The binder covers a surface of the PylC N-terminal domain-containing protein from Pedobacter sp. that is made up of a helix, neighbouring strands and the loops around them. This surface mixes exposed hydrophobic side chains with charged ones, and the binder, a minibinder of 91 residues, lays two helices across it. All structures and binding outcomes here are computational estimates, and none has been measured.

Target sequence: MKILITGGTSATALKLLKTFSAHQVILADYGEVPSFSSAAYNLVSLGDRNDDTLAHTILNNCLDLAVDAVLPLQNYEIEALAKAEVLFNEFNIEVLLPRQEILEAYFTQGENVKADEYVIFIQGEIIFSTLENEFVALQGRGENLSGAYYFAHEKLYLITI

Starting binder sequence: HRRREELESELERAEDRLLAAFKNFILLFRRYKRVLRELEKEGNGGSEESRDLKAQLAEIYKEIKKTQAEVERRVEEVIEAERRLRRARRQ

Computed backbone of the complex, before any changes:
């Protein structure tokens, strides 16, 4: 499974590398970013940021890089990619976010929650977690969650930068 | 419990080293691109300014390769520290 992570020059993206150590990871960010290839990850540029075309820009890069999934970390990407999930799925690309109808339970535009504990789901299944919590596991399965989430104050918050 | 705390501390230090190395790598790359743009503005020839800019590019490139190798090492360190911690948490 090849995964593209946006916000790829961020401390958050680097910390998430360890959670995908069994996967091929591409870290990507807008603007001038070096092309870099290693055993653990690749680093690429997404090109120029254009808020009116975010989903298309990311989709085109996903197609060019032949990725299977995208994990958007940029706060300003979340709503656009959640809305575009059907389009990405037509190209067999998973969008690692909660589905649009439940997005507001996990994400508030302009808000950045940080925590020490976090969990990553793919289609309801935990692929990495810093905590053992039966309710978190049940919530992930019950809502068929995908994406990366901080856990704080008994709640899950979508990881964004 | 004490072992778990030691492994958590090791992971945190490894993550801090990786972040520092990665920041340096990105800064060097951006500096390289800036100097390259200045060389392109100087255009054709062997002017003293053009020679100086080429020398700067060569030095920055050497540092980029050095930091790239360091980033690779730091990534491996973080992954190993995480594996050790995960194993300890399951016991």
């Amino acid at each position: 499974m090849k995964i593209l992570i946006t916000g790829g020059t961020s401390a958050t993206a680097l910390k998430l590398l360890k959670t995908f150590s069994a996967h091929q990871v591409i870290l990507a960010d807008y603007g001038e970013v070096p092309s870099f290839s290693s055993a653990a990850y690749n680093l690429v540029s997404l090109g120029d940021r254009n808020d009116d075309t975010l989903a298309h820009t990311i989709l085109n890069n996903c197609l060019d890089l032949a990725v299977d999934a995208v994990l958007p970390l940029q706060n300003y990407e979340i709503e656009a990619l959640a809305k575009a999930e059907v389009l990405f799925n037509e190209f067999n690309i998973e969008v690692l976010l909660p589905r649009q109808e439940i997005l507001e339970a996990y994400f508030t535009q302009g808000e950045n929650v940080k925590a020490d504990e976090y969990v990553i789901f793919i289609q309801g299944e935990i692929i990495f977690s810093t905590l053992e919590n039966e309710f978190v596991a049940l919530q992930g399965r019950g809502e068929n969650l995908s994406g990366a989430y901080y856990f704080a104050h008994e709640k899950l918050y979508l990881i964004t930068i | 419990h004490r072992r778990r705390e030691e492994l958590e501390s090791e992971l945190e230090r490894a993550e801090d080293r990786l972040l520092a190395a990665f920041k340096n790598f990105i800064l060097l790359f951006r500096r390289y691109k800036r100097v390259l743009r200045e060389l392109e503005k100087e255009g054709n020839g062997g002017s003293e300014e053009s020679r100086d800019l080429k020398a700067q590019l060569a030095e920055i490139y050497k540092e980029i390769k050095k930091t790239q190798a360091e980033v690779e090492r730091r990534v491996e360190e973080v992954i190993e520290a995480e594996r050790r911690l995960r194993r300890a948490r399951r016991q």

At the outset, the binder's first helix runs from the target's Lys18, past Leu14 and Pro34, to Glu32. Its second helix returns from the target's Phe36, past Tyr41, to Lys18 and Phe128. Edits always refer to the binder, and each variant is compared with the parent sequence, meaning the best design so far.

## Variant 1: F25Y, I79F

If F25Y and I79F are introduced, the predicted verdict for binding is a large improvement. On the first helix, Tyr25 keeps the contacts that phenylalanine made with the target's Pro34 and Phe36. On the second, Ile79 only grazed the target's Ser21 and Ala40, whereas Phe79 rests against both and reaches Leu17 and Lys18. The binder's Phe22 also gains target Tyr41, while its Val75 loosens from Ala40 and Tyr41. The larger ring at 79 plausibly fills vacant space, although neither edit is tested alone. Both enter the parent sequence.

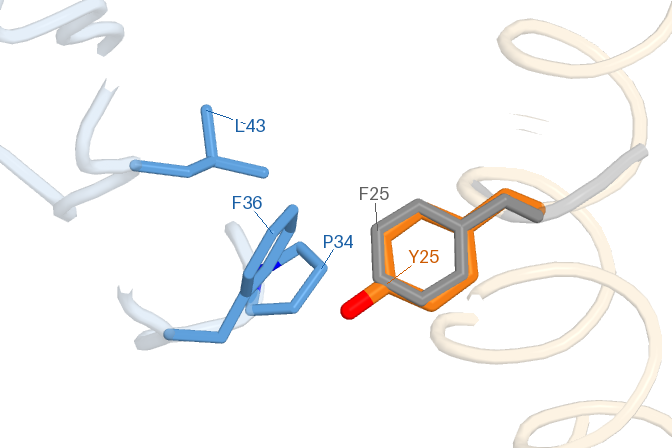
F25Y, with the old side chain in gray and the new in orange, beside the target's Pro34, Phe36 and Leu43 in blue. Here and below, any dashes link polar atoms that lie close in one sampled model; the description keeps to bonds found in a majority of the models.

## Variant 2: Y25R

In the Y25R variant, the modelled association with the target is weaker than in the parent sequence. Arginine forms a hydrogen bond to the target's Tyr41, but the packing on Pro34 and Phe36 is gone and the binder sits differently. A flat ring probably suits this nonpolar patch better than a flexible, charged chain. Tyr25 stays.

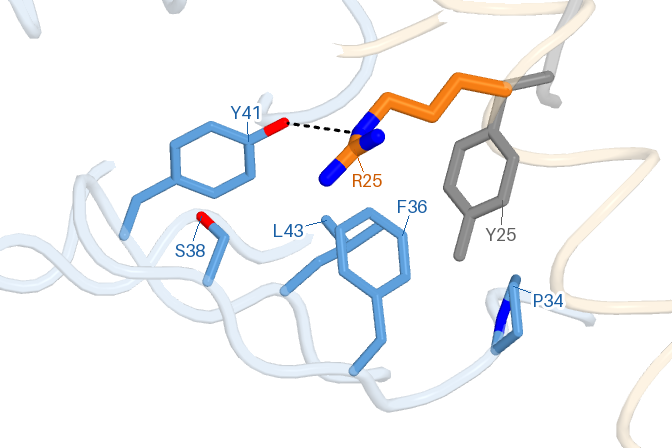
Y25R near the target's Pro34, Phe36 and Tyr41.

## Variant 3: E15V, L19M, E72S, V78M

With E15V, L19M, E72S and V78M, the binder is predicted to hold the target far less firmly. Val15 touches the target's Lys15 but cannot replace glutamate's salt bridge to Lys18. Met19 adds target Leu14 to its contact with Ala11, Ser72 lets go of target Ser38, and Met78 moves from target Lys18 to Leu17. The binder's Glu82 also loses target Phe128. The broken salt bridge is a likely contributor, and the edits are dropped.

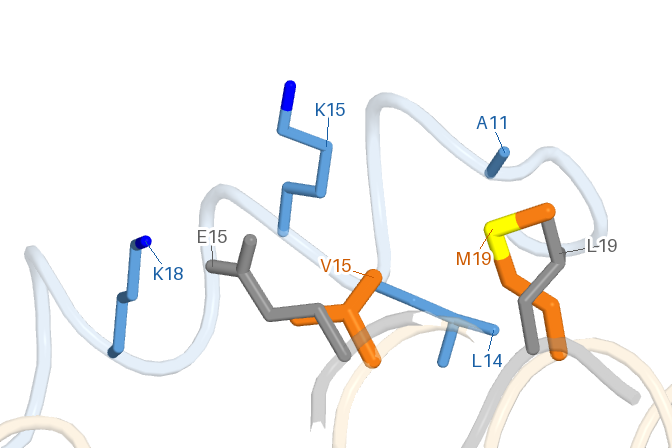
L19M and E15V beside the target's Ala11, Leu14, Lys15 and Lys18.

## Variant 4: L11R, E72A, E82D, R89Y

As a result of L11R, E72A, E82D and R89Y, computed affinity falls sharply. The binder's Leu11 lay against the target's Lys18, and arginine instead brings a like charge close to it. The shorter Asp82 loses target Lys18 and Phe128, Ala72 loses target Ser38, and Tyr89 gives up a marginal contact with the target's Ser129 and Thr130. Repulsion and lost packing may both matter, and the parent sequence stands.

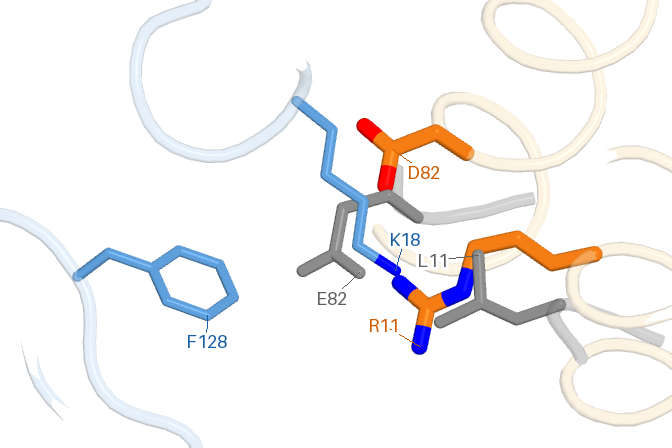
E82D and L11R with the target's Lys18 and Phe128.

## Variant 5: E15I

If E15I is introduced, binding is expected to be severely impaired. The model no longer places the binder reliably on the target. This lone edit replaces the carboxylate paired with the target's Lys18 by a branched hydrocarbon, which suggests that the salt bridge helps anchor the first helix. Glu15 is retained.

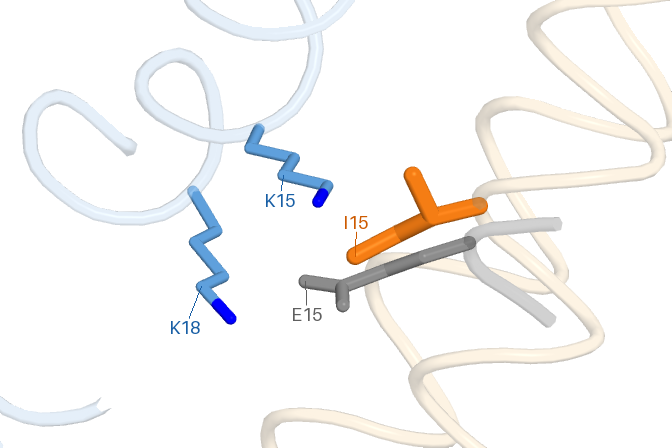
E15I beside the target's Lys15 and Lys18.

## Variant 6: F29V, R37N, R86W, R89L

In the variant carrying F29V, R37N, R86W and R89L, predicted binding is much weaker than in the parent sequence. No dependable arrangement emerges, so only the old contacts offer clues. The binder's Phe29 covered the target's Glu32, Val33 and Pro34, and its Arg37 formed a salt bridge with Glu32, whereas Arg86 and Arg89 only skimmed the target. Shrinking the ring and removing the charge may together release this loop. None of the edits is kept.

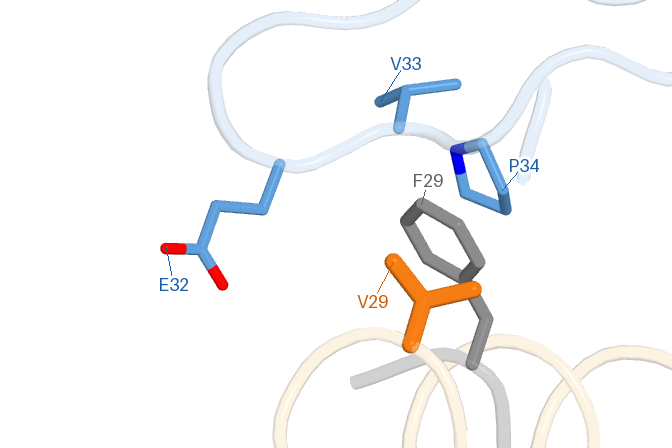
F29V at the target's Glu32, Val33 and Pro34.

## Variant 7: L11M, V75S, F79M, E82M

With L11M, V75S, F79M and E82M, the modelled binder holds the target about as firmly as before. Met11 and Met82 both keep contact with the target's Lys18, though Met82 loses Phe128, and Met79 retains only Ser21 from the patch that phenylalanine covered. Meanwhile Ser75 gains a hydrogen bond to target Tyr41, and the binder's Arg86 gains one to target Ser21. Gains and losses may cancel, and the parent sequence is unchanged.

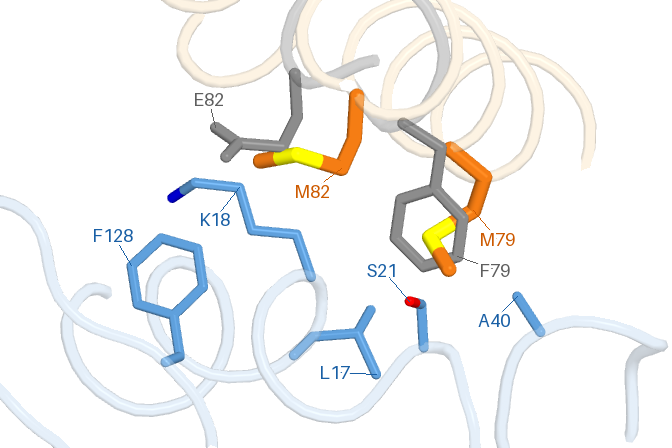
F79M and E82M among the target's Leu17, Lys18, Ser21, Ala40 and Phe128.

## Variant 8: L11Y, F29Y, R37S, E72N

As a result of L11Y, F29Y, R37S and E72N, predicted affinity drops steeply. The binder's position becomes uncertain. Serine cannot reproduce the salt bridge from binder Arg37 to target Glu32, and Tyr29 adds a hydroxyl to the ring that lay on the same loop. The residues that met the target's Lys18 and Ser38 change too, so the cause is unresolved. The variant is set aside.

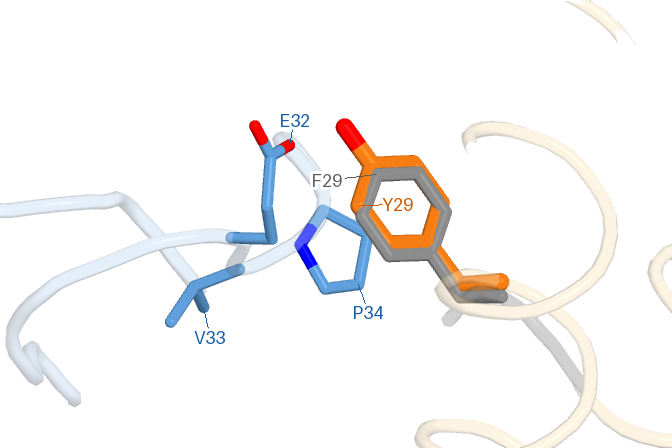
F29Y at the target's Glu32, Val33 and Pro34.

## Variant 9: E82N

If E82N is introduced, the computed verdict for binding is an improvement. Glutamate lay against the target's Lys18 and Phe128, while the shorter, neutral asparagine keeps only Lys18. The contacts do not explain the gain, though it suggests that this position needs no negative charge despite the nearby lysine. Asn82 joins the parent sequence.

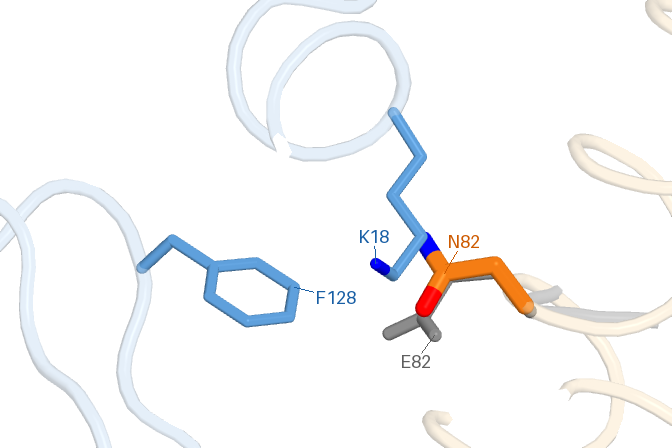
E82N with the target's Lys18 and Phe128.

## Variant 10: E15R, L18M, V71A, E72Q

In the variant with E15R, L18M, V71A and E72Q, the association is predicted to be far weaker than in the parent sequence. No trustworthy complex is obtained. Arg15 reverses the charge that paired with the target's Lys18, a plausible cause given the result for E15I. The other edits alter residues that touched the target's Leu14, Phe36 and Ser38 or grazed Tyr41, and their share is unknown. All are discarded.

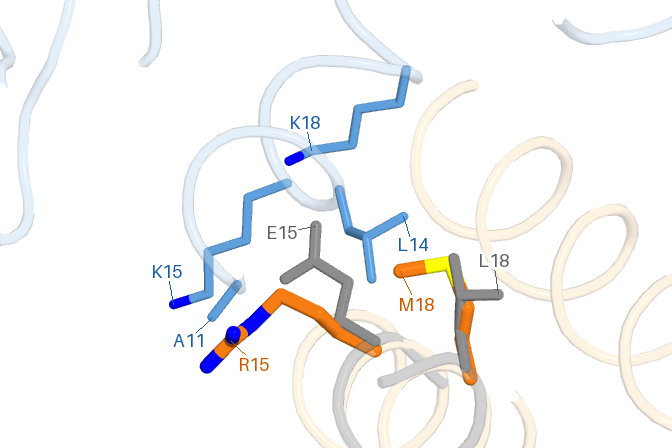
E15R and L18M, laid onto the earlier design's pose, near the target's Ala11, Leu14, Lys15 and Lys18.

## Variant 11: Q68V, V75M

With Q68V and V75M, the binder is expected to grip the target much less firmly. Val68 meets the target's Phe36 as glutamine did, and Met75 keeps target Leu17 while adding Tyr41. The binder's Tyr25 gains target Phe36, and its Phe79 loses target Ser21. These modest shifts do not account for so large a decline, and neither edit is adopted.

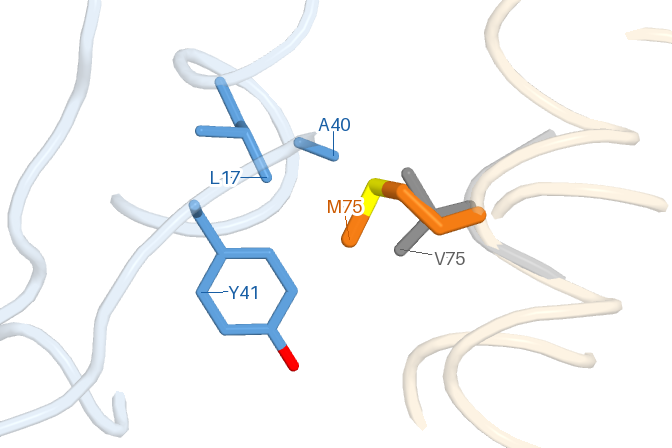
V75M beside the target's Leu17, Ala40 and Tyr41.

## Variant 12: E76Q

As a result of E76Q, predicted affinity holds about level. The binder's Glu76 had no stable contact, and glutamine merely brushes the target's Ala40. Charge seems to matter little at this edge of the interface, and the parent sequence keeps Glu76.

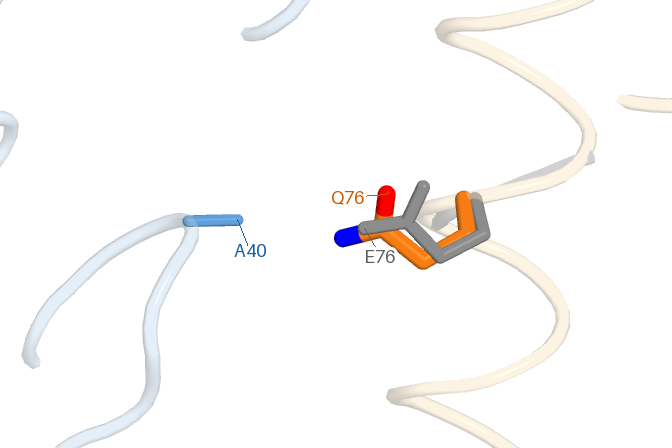
E76Q near the target's Ala40.

## Variant 13: E15R, F22Y, R30K, K33Q

If E15R, F22Y, R30K and K33Q are introduced, the model indicates a major impairment of binding. It finds no settled placement for the binder. Besides the charge reversal facing target Lys18, Tyr22 brings a hydroxyl into the largely nonpolar site formed by the target's Thr9, Leu14, Tyr41 and Leu43. In the parent sequence, binder Arg30 hydrogen-bonds to the backbone of target Glu32, and binder Lys33 lies against that residue. Any of the edits could contribute, and none is carried forward.

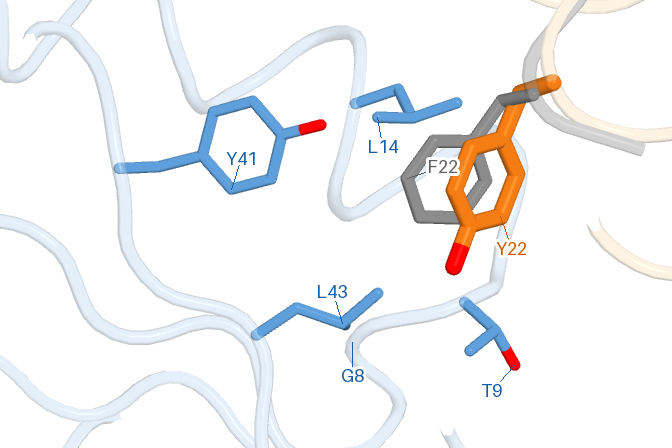
F22Y, laid onto the earlier design's pose, among the target's Thr9, Leu14, Tyr41 and Leu43.

## Variant 14: E63Q

In the E63Q variant, modelled binding is about as strong as in the parent sequence. Neither side chain makes lasting contact with the target, which probably explains the indifference. The binder's Ile26 picks up target Thr9 without evident benefit, and Glu63 remains.

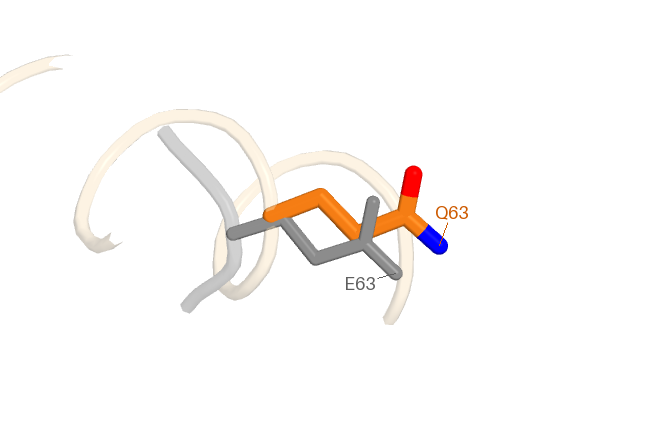
E63Q, with no target residue close enough to be drawn.

## Variant 15: R30K, E72F

With R30K and E72F, the predicted hold on the target is far looser. Lys30 keeps the positive charge but loses arginine's hydrogen bond to the backbone of target Glu32, perhaps because it lacks the reach of the guanidinium group. Phe72 stays on the target's Ser38 but leaves Phe36, and target Tyr41 exchanges binder Phe22 for Val75. Either edit could be responsible, and both are dropped.

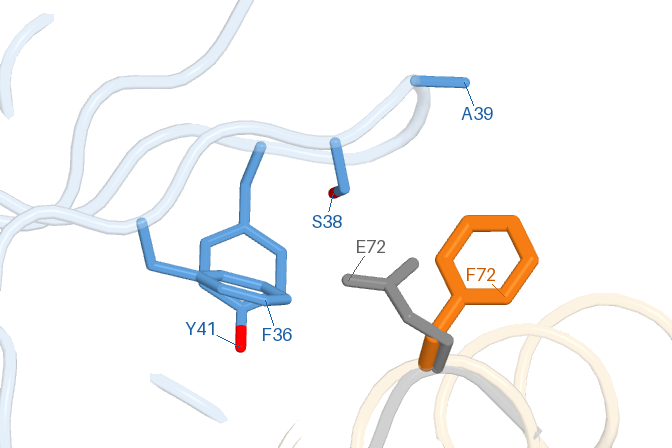
E72F near the target's Phe36, Ser38 and Tyr41.

## Variant 16: F29H, R30M, Q68I, V75A

As a result of F29H, R30M, Q68I and V75A, computed affinity decreases greatly. The binder has no well-defined position. His29 offers the target's Glu32 to Pro34 loop a smaller, more polar ring, and the Met30 side chain cannot donate a hydrogen bond to it. The second helix simultaneously changes at the target's Phe36 and Leu17, so the loop is only one possible explanation. The parent sequence is retained.

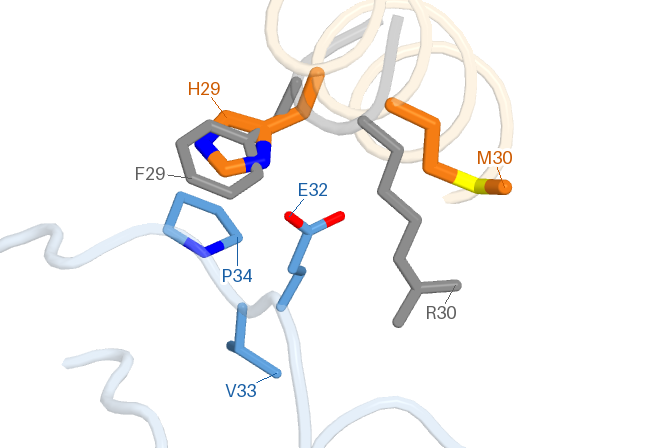
F29H and R30M, laid onto the earlier design's pose, at the target's Glu32, Val33 and Pro34.

## Variant 17: L18F, L19I, I26L, K33M

If L18F, L19I, I26L and K33M are introduced, binding is predicted to improve. All lie on the first helix and preserve their old contacts. Phe18 extends from the target's Leu14 to Leu17 and Tyr41, Ile19 from Ala11 to Leu14 and Lys15, and Leu26 from Pro34 to Thr9. Met33 rests on target Glu32 as lysine did. Fuller hydrophobic packing, with the binder's Glu15 still in place, is a reasonable explanation, though no single edit can be credited. The whole set enters the parent sequence.

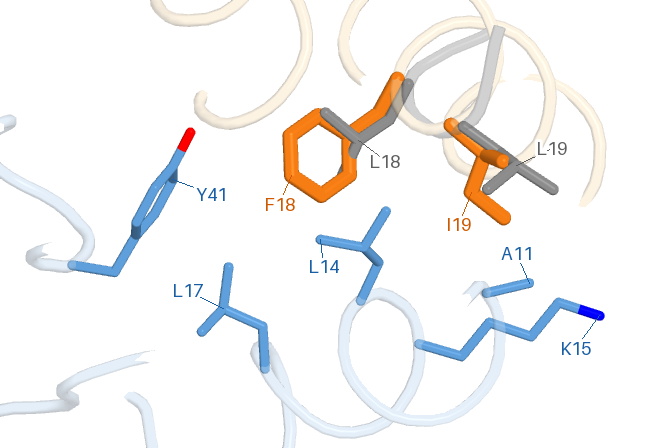
L19I and L18F against the target's Ala11, Leu14, Lys15, Leu17 and Tyr41.

## Variant 18: F22W, Q68Y, F79L, N82S

In the variant with F22W, Q68Y, F79L and N82S, the computed association is weaker than in the parent sequence. Trp22 trades the target's Thr9 for Phe36, Tyr68 adds a hydrogen bond to the backbone of target Ser37, and Ser82 stays on target Lys18. Leu79, however, loses the target's Leu17 and Ser21, and binder Arg30 loses its hydrogen bond to target Glu32. The losses apparently outweigh the gains, and the edits are not kept.

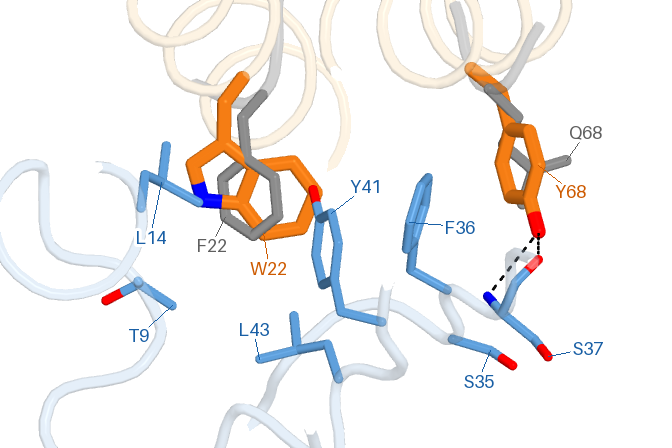
F22W and Q68Y among the target's Thr9, Leu14, Phe36, Ser37, Tyr41 and Leu43.

## The resulting design and its target

The best design overall is variant 17, which carries L18F, L19I, F25Y, I26L, K33M, I79F and E82N. It is predicted to bind far better than the starting design, and its interface is modelled with confidence.

Final binder sequence: HRRREELESELERAEDRFIAAFKNYLLLFRRYMRVLRELEKEGNGGSEESRDLKAQLAEIYKEIKKTQAEVERRVEEVFEANRRLRRARRQ

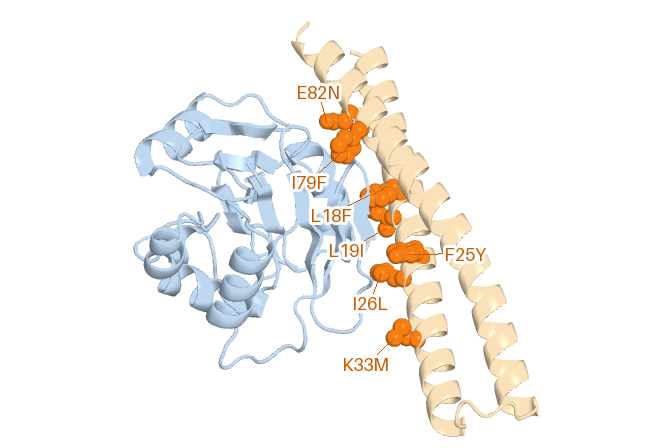
The whole final complex, with the target in pale blue, the binder in pale orange and the side chains that differ from the start as orange spheres.

The predictions favor a hydrophobic centre on the binder's first helix. Phe18 and Phe22 cover the target's Leu14 and Tyr41, aliphatic residues at 19 and 26 meet the target's Ala11 and Thr9, and rings at 25 and 29 lie on target Pro34. On the second helix, they favor Phe79 against the target's Leu17, Lys18 and Ser21, with a neutral asparagine at 82.

Polar contacts flank this centre. Binder Glu15, paired with target Lys18, has the most direct support. Binder Arg30 and Arg37 hold target Glu32, but like most of the central residues they are only changed alongside other positions, so their individual importance is less certain.

The predictions argue against removing the acid at binder position 15 or putting arginine at 25. More tentatively, they discourage positive charge near the target's Lys18 and replacement of the binder's Phe29, Arg30, Arg37 or Glu72. Neutralising the binder's peripheral Glu63 or Glu76 brings no predicted benefit.